Client: A tryptophan sits on a helix in the binding site of my target, antitermination protein Q from Hahella.

The target sequence is: MNRTMNETPWLLEQWAQWSKMDASLGYSSSTPFSRLNGSATRSPVITDQEAAAVDLAVSKLRTRDEEMGEVVRLYYMAGENLSYVVRRMPKLDRRKADLLVKSGVAWIDATLYSHTLQ

The starting minibinder is: SAEAMFRLIESAGPEAAGEMLYGLARAYIDSEDDGEVSDDEKLERMHVQFYIAENGLTEENAEQLRSVLRSLPESVLAEVLAEQ

How do they meet?

Consultant: That tryptophan is the target's Trp107, and the binder's Tyr22, Phe50 and Glu54 lie against it. Binder helices 2 and 3 supply most of the interface, including salt bridges to target Arg64, Arg95 and Lys96. Every structure and binding outcome here is predicted, and none is measured.

Client: Does a binder with histidine in place of Asp34 retain, exceed or fall short of the starting design's binding?

Consultant: It is predicted to exceed it, and becomes the current lead. This loop aspartate forms a salt bridge with target Arg95. Histidine hydrogen-bonds to that arginine and rests against both it and target Leu99, so the ring may help by adding packing while keeping a polar link.

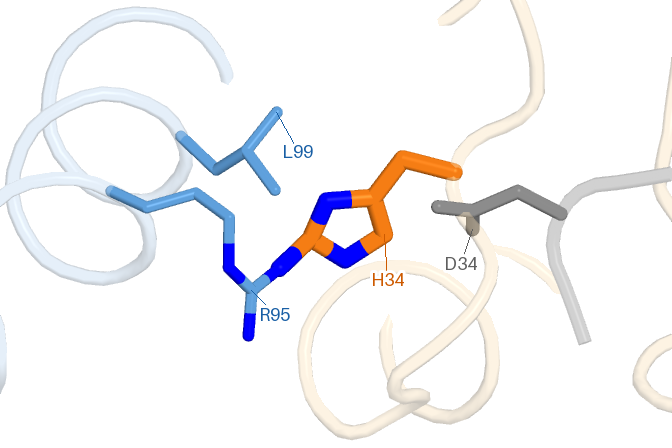
Histidine (orange) in place of Asp34 (gray), with target Arg95 and Leu99 (blue). Dashes in these pictures mark polar contacts in a single prediction; some don't hold up in repeat predictions, and the text doesn't count them.

Client: Is it correct that lysine in place of Tyr22, with tryptophan in place of Phe50, outperforms the current lead?

Consultant: No, it is predicted to underperform by a wide margin. On helix 2, lysine loses the tyrosine's hydrogen bond to target Asp65 and puts a positive charge beside target Arg64. On helix 3, tryptophan hydrogen-bonds to target Ser103 but needs more room. Either charge or bulk could be responsible.

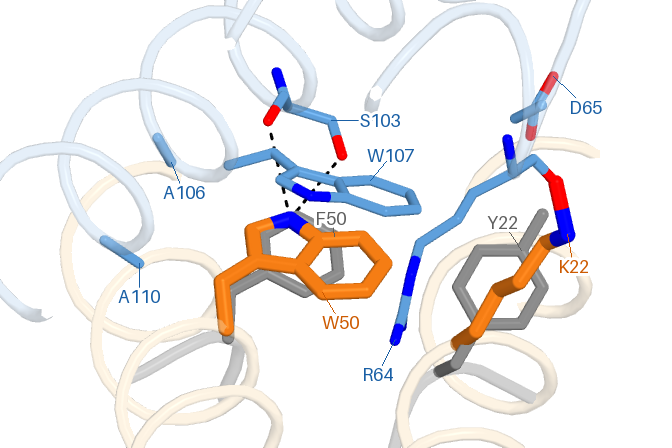
Tryptophan in place of Phe50 and lysine in place of Tyr22, with target Arg64, Asp65, Ser103 and Trp107.

Client: If a variant with just leucine in place of Phe50 were built, would it beat the current lead?

Consultant: Probably not; it is expected to fall short. Phenylalanine spans target Ser103, Ala106 and Trp107, whereas leucine reaches only Trp107. The broad ring seems to cover this stretch of helix better.

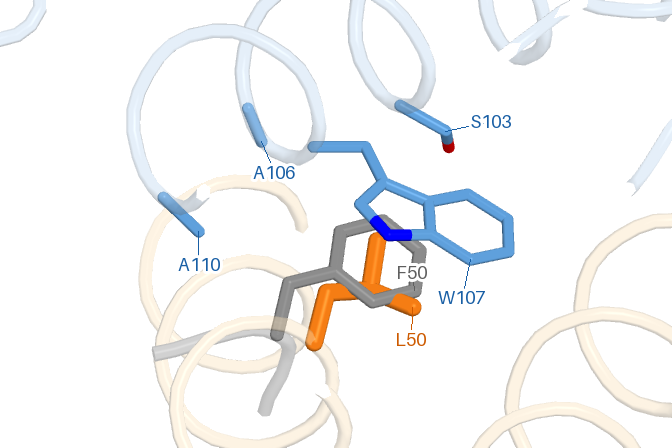
Leucine in place of Phe50, with target Ser103, Ala106, Trp107 and Ala110.

Client: Which way does affinity shift with glutamine in place of Tyr22 and threonine in place of Leu43?

Consultant: Neither way, by prediction. Glutamine gives up the hydrogen bond to target Asp65 and only grazes Arg64 and Trp107. On helix 3, threonine merely brushes target Met5 and Lys102, where leucine sits firmly. Those fuller contacts appear dispensable here.

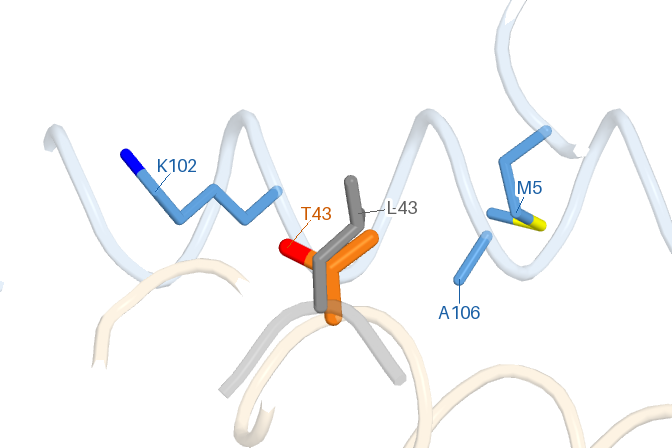
Threonine in place of Leu43, with target Met5, Lys102 and Ala106.

Client: How do valine in place of Leu43 and valine in place of Met46 affect the favorability of binding?

Consultant: It is computed to go up, and both join His34 in the current lead. Val43 keeps target Lys102 but loses Met5, while Val46 only skims target Ser103, which methionine presses against. The binder's Ile29 now reaches Ser103, and its His47 reaches target Ala106. Smaller side chains may let the helices settle together, though neither mutation can be credited alone.

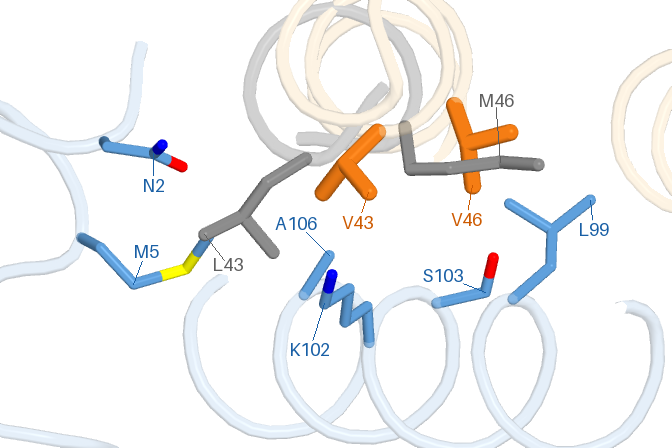
Valines in place of Leu43 and Met46, with target Met5, Lys102, Ser103 and Ala106.

Client: Does aspartate in place of Glu44 retain, exceed or fall short of the current lead's binding?

Consultant: It is predicted to retain it, so Glu44 stays. This helix 3 glutamate has no stable target partner, while aspartate forms a salt bridge with target Arg3. An ion pair so near the chain's end may be too exposed to add much.

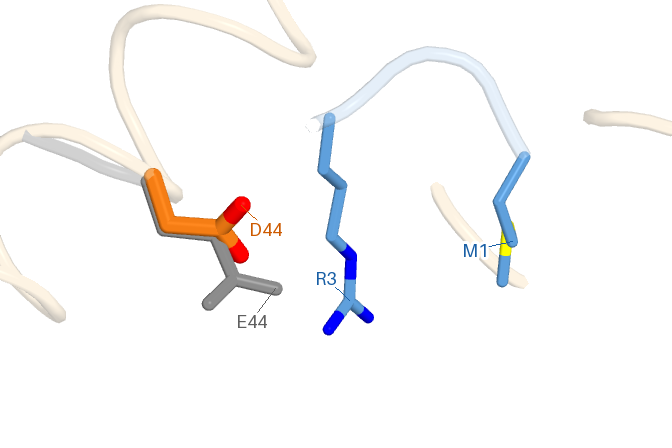
Aspartate in place of Glu44, with target Met1 and Arg3.

Client: Is it correct that leucine in place of Gln49 outperforms the current lead?

Consultant: Yes, it is predicted to bind better, and Leu49 is carried forward. Neither residue at this helix 3 position makes lasting contact with the target, so the contacts do not explain the gain. Leucine might stabilize the binder's own fold.

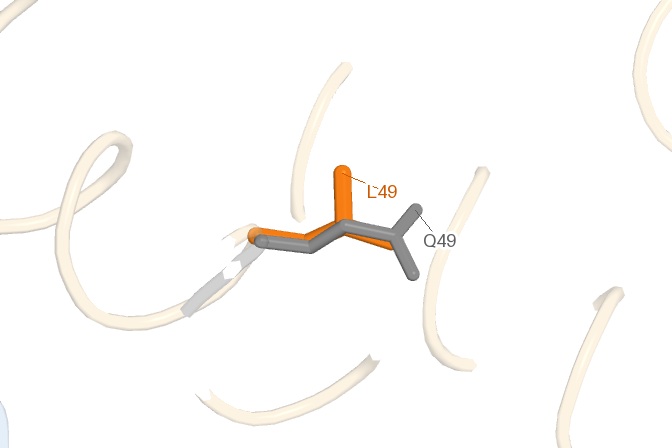
Leucine in place of Gln49, with no target residue near enough to draw.

Client: If built, would a variant with histidine in place of Phe50 beat the current lead?

Consultant: Probably not; its modelled binding is weaker. Phenylalanine now touches target Met68, Ser103, Ala106 and Trp107. Histidine keeps only Trp107, adding a hydrogen bond to its backbone, and binder Tyr22 loses target Asp65. The new bond apparently cannot repay those losses.

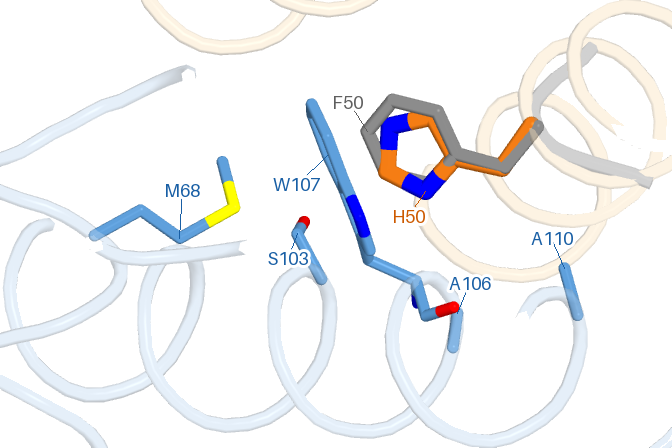
Histidine in place of Phe50, with target Met68, Ser103, Ala106 and Trp107.

Client: Which way does tryptophan in place of Val43 move affinity?

Consultant: Sharply downward, in the prediction. Valine rests against target Lys102. Tryptophan keeps that contact, hydrogen-bonds to the lysine's backbone and reaches target Ala106. These additions do not explain the drop, but the large ring may crowd the helices.

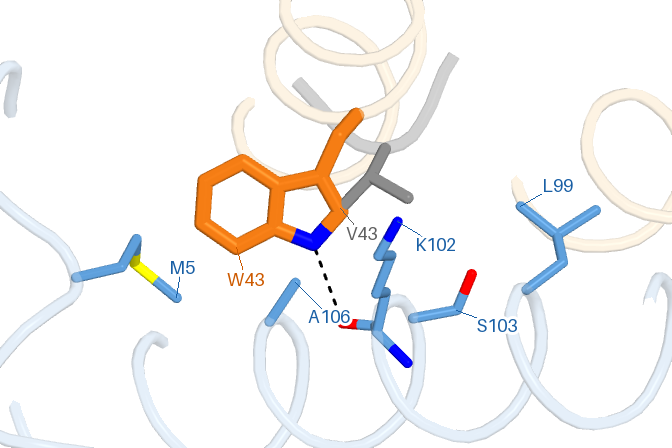
Tryptophan in place of Val43, with target Met5, Lys102 and Ala106.

Client: How does tryptophan in place of Val46 affect the favorability of binding?

Consultant: It is computed to go down. Valine hardly reaches target Ser103, while tryptophan lies across Leu99, Lys102 and Ser103. Meanwhile binder Ile29 loses target Leu99, and binder Asp39 switches its salt bridge from target Arg95 to Lys102. The bulk seems to displace neighboring contacts.

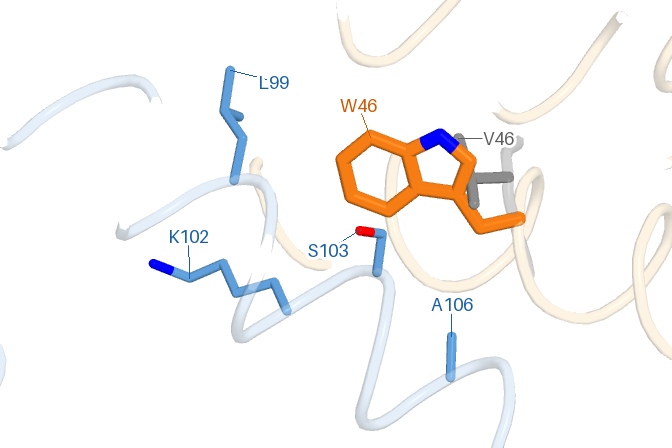
Tryptophan in place of Val46, with target Leu99, Lys102, Ser103 and Ala106.

Client: With asparagine in place of Tyr22 and arginine in place of Lys42, does binding match, exceed or trail the current lead's?

Consultant: It is expected to match it. Asparagine holds on to target Arg64 but loses Asp65. On helix 3, arginine loses target Leu99 and, like lysine, leaves a positive charge near target Arg95. Again the tyrosine looks replaceable.

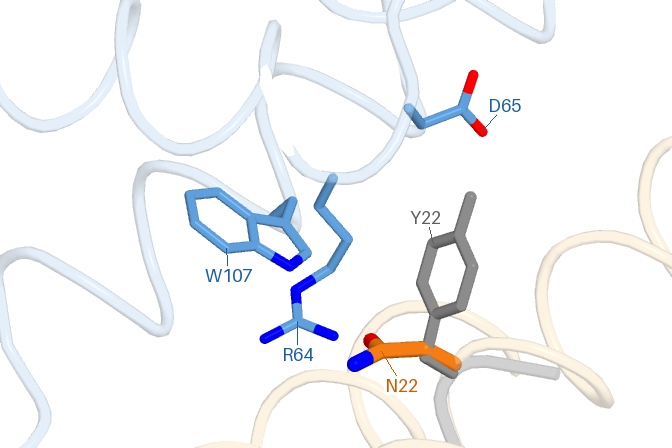
Asparagine in place of Tyr22, with target Arg64, Asp65 and Trp107.

Client: Is it fair to say that phenylalanine in place of the binder's Gln64 outperforms the current lead?

Consultant: No, predicted performance is on par. From helix 4, glutamine brushes target Met1 and Asn2. Phenylalanine settles against Met1, but binder His47 loses that same methionine, so this may be an even exchange.

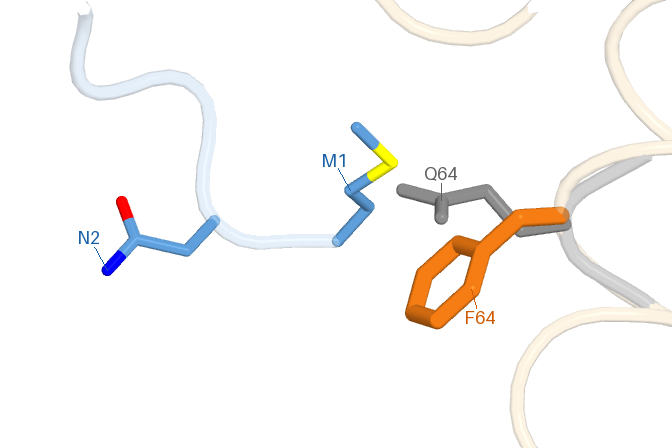
Phenylalanine in place of Gln64, with target Met1 and Asn2.

Client: Would a variant with aspartate in place of Ser31 and methionine in place of Glu54 beat the current lead?

Consultant: Probably not; they are predicted to be even. Loop position 31 has no persistent target contact either way. On helix 3, methionine lies against target Trp107 and Ala110 just as glutamate does, suggesting that packing matters more than charge there.

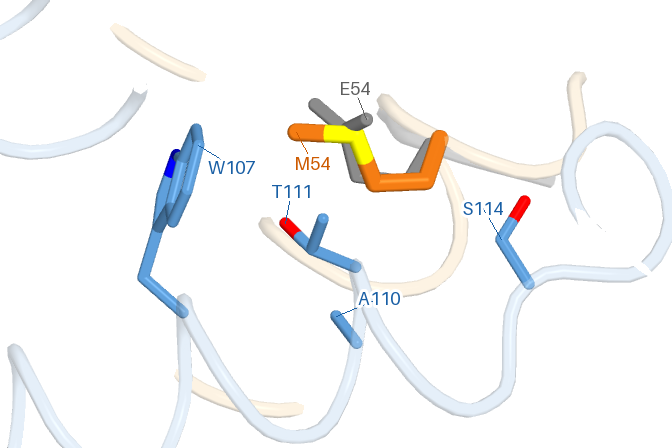
Methionine in place of Glu54, with target Trp107, Ala110, Thr111 and Ser114.

Client: Which way does affinity go with leucine in place of Phe50 and glutamine in place of Glu54?

Consultant: Neither way; predicted affinity is unchanged. Leucine again keeps only target Trp107. Glutamine preserves glutamate's packing and adds hydrogen bonds to target Thr111 and the Trp107 backbone. These may offset the missing ring, although the round with leucine alone involves an earlier lead.

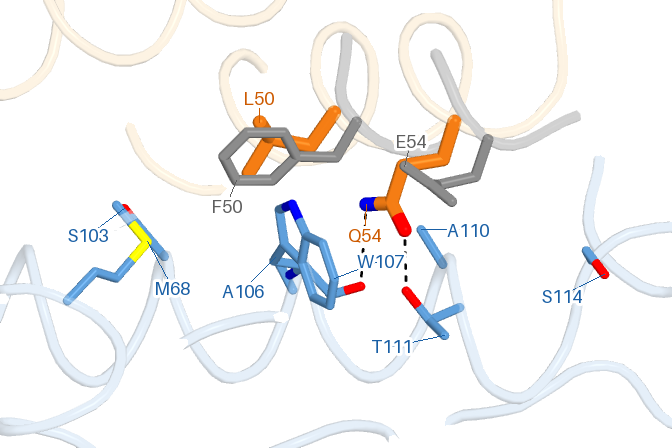
Leucine in place of Phe50 and glutamine in place of Glu54, with target Trp107, Ala110 and Thr111.

Client: How is the favorability of binding affected by arginine in place of Asn55?

Consultant: It is computed to be unaffected. This helix 3 asparagine touches target Ser114, and the longer arginine also reaches Leu117. Binder Phe50 loses target Met68 and Ser103, however, which may cancel any benefit.

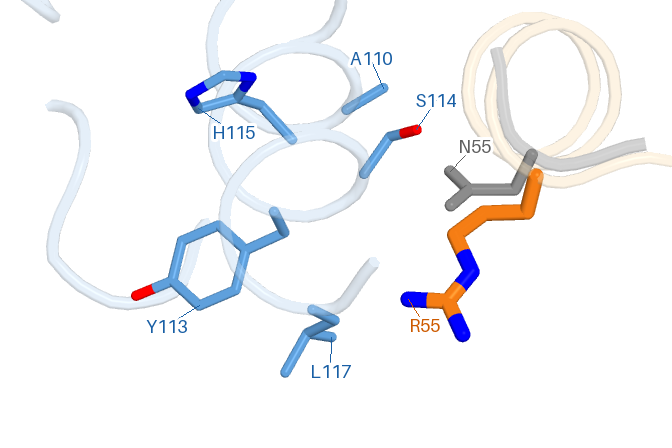
Arginine in place of Asn55, with target Tyr113, Ser114, His115 and Leu117.

Client: With glutamine in place of Glu19 and asparagine in place of Lys42, does the binder match, exceed or fall short of the current lead?

Consultant: It is predicted to fall short. On helix 2, glutamine gives up the salt bridge to target Arg64. Asparagine removes a like charge near target Arg95 but scarcely reaches Leu99, and binder Asp40 loses its salt bridge to target Lys102. The missing Arg64 pairing is a plausible cause, though this round does not isolate it.

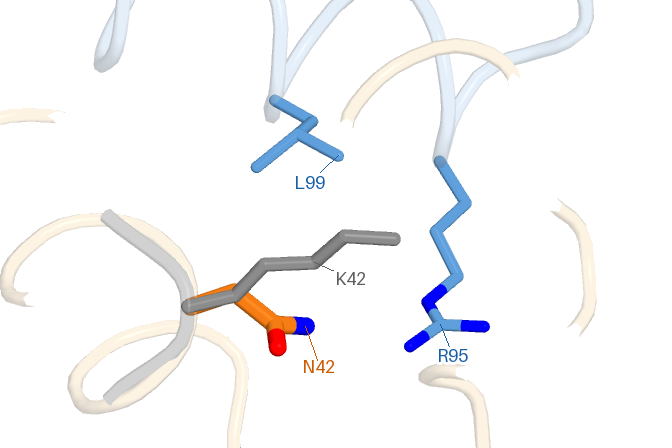
Asparagine in place of Lys42, with target Arg95 and Leu99.

Client: Is it correct that glutamate in place of Asp39 outperforms the current lead?

Consultant: No, modelled binding is level. On helix 3, glutamate loses aspartate's salt bridge to target Arg95 and stays near the like-charged target Asp98. Binder Asp40 also parts from target Lys102, so neither bridge seems essential.

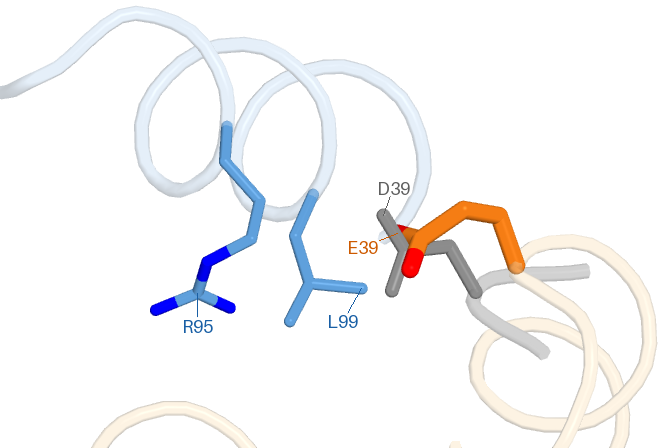
Glutamate in place of Asp39, with target Arg95 and Leu99.

Client: Suppose a variant had valine in place of Phe50 and isoleucine in place of Glu54. Would it beat the current lead?

Consultant: Probably not; the prediction is a tie. Of the ring's partners, valine retains only target Trp107. Isoleucine keeps target Ala110 and trades Trp107 for Thr111, while binder Tyr22 picks up Trp107. The redistributed packing may make up for the smaller side chain.

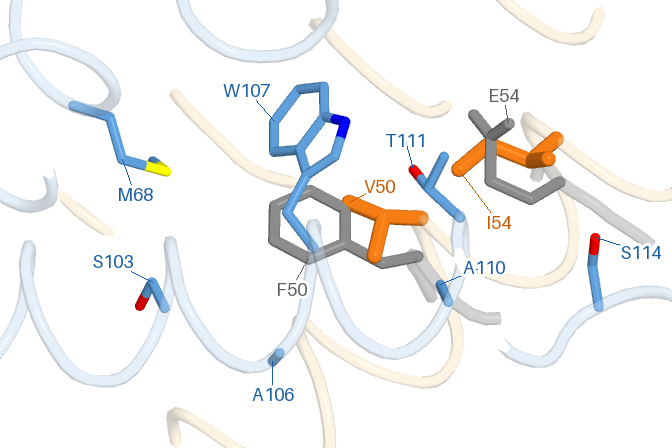
Valine in place of Phe50 and isoleucine in place of Glu54, with target Trp107, Ala110 and Thr111.

Client: In which direction does tyrosine in place of Phe50 shift affinity?

Consultant: Neither; it is expected to hold steady. Tyrosine loses target Met68 and Ser103 but still covers Ala106 and Trp107, which appears to be enough.

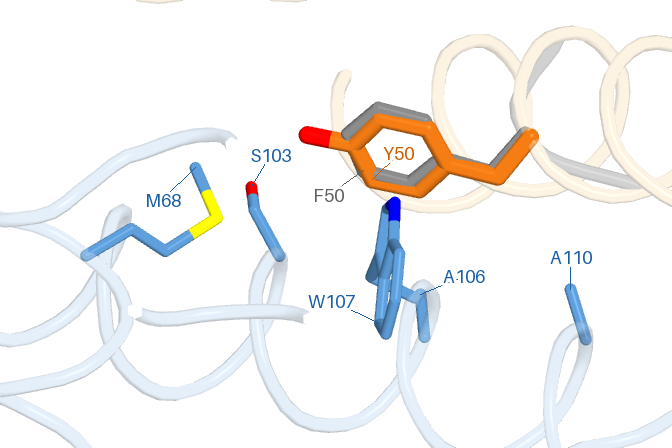
Tyrosine in place of Phe50, with target Met68, Ser103, Ala106 and Trp107.

Client: Which design ranks highest overall?

Consultant: The one with histidine in place of Asp34, valines in place of Leu43 and Met46, and leucine in place of Gln49. It is predicted to bind far better than the start. Its interface is modelled with confidence, although His34 no longer shows its earlier target contacts.

Its sequence is: SAEAMFRLIESAGPEAAGEMLYGLARAYIDSEDHGEVSDDEKVERVHVLFYIAENGLTEENAEQLRSVLRSLPESVLAEVLAEQ

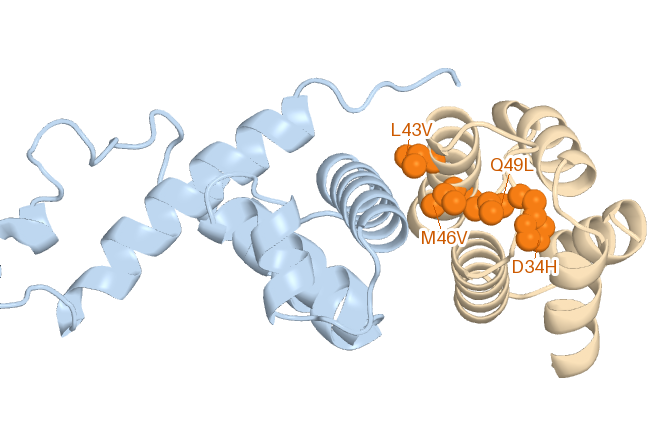
The whole final complex, with the target pale blue, the binder pale orange and the side chains that differ from the start as orange spheres.

Client: So what does this target want from a binder?

Consultant: The predictions favor phenylalanine or tyrosine at binder position 50, covering target Ala106 and Trp107. Leucine or histidine alone does worse, though leucine and valine are tolerated alongside certain mutations at 54, which needs packing against target Ala110 more than a charge.

They also favor histidine at binder position 34, leucine at 49 and compact valines at 43 and 46, facing target Lys102 and Ser103. Avoid tryptophan at 43 or 46 despite its extra contacts, and avoid combining Lys22 with Trp50.

Around that center, binder Glu19 pairs with target Arg64, binder Arg26 with target Asp65 and Glu67, and binder Asp30 with target Lys96. The predictions argue against neutralizing Glu19 and Lys42 together, and show no reward for extra contacts near the ends of the target's chain.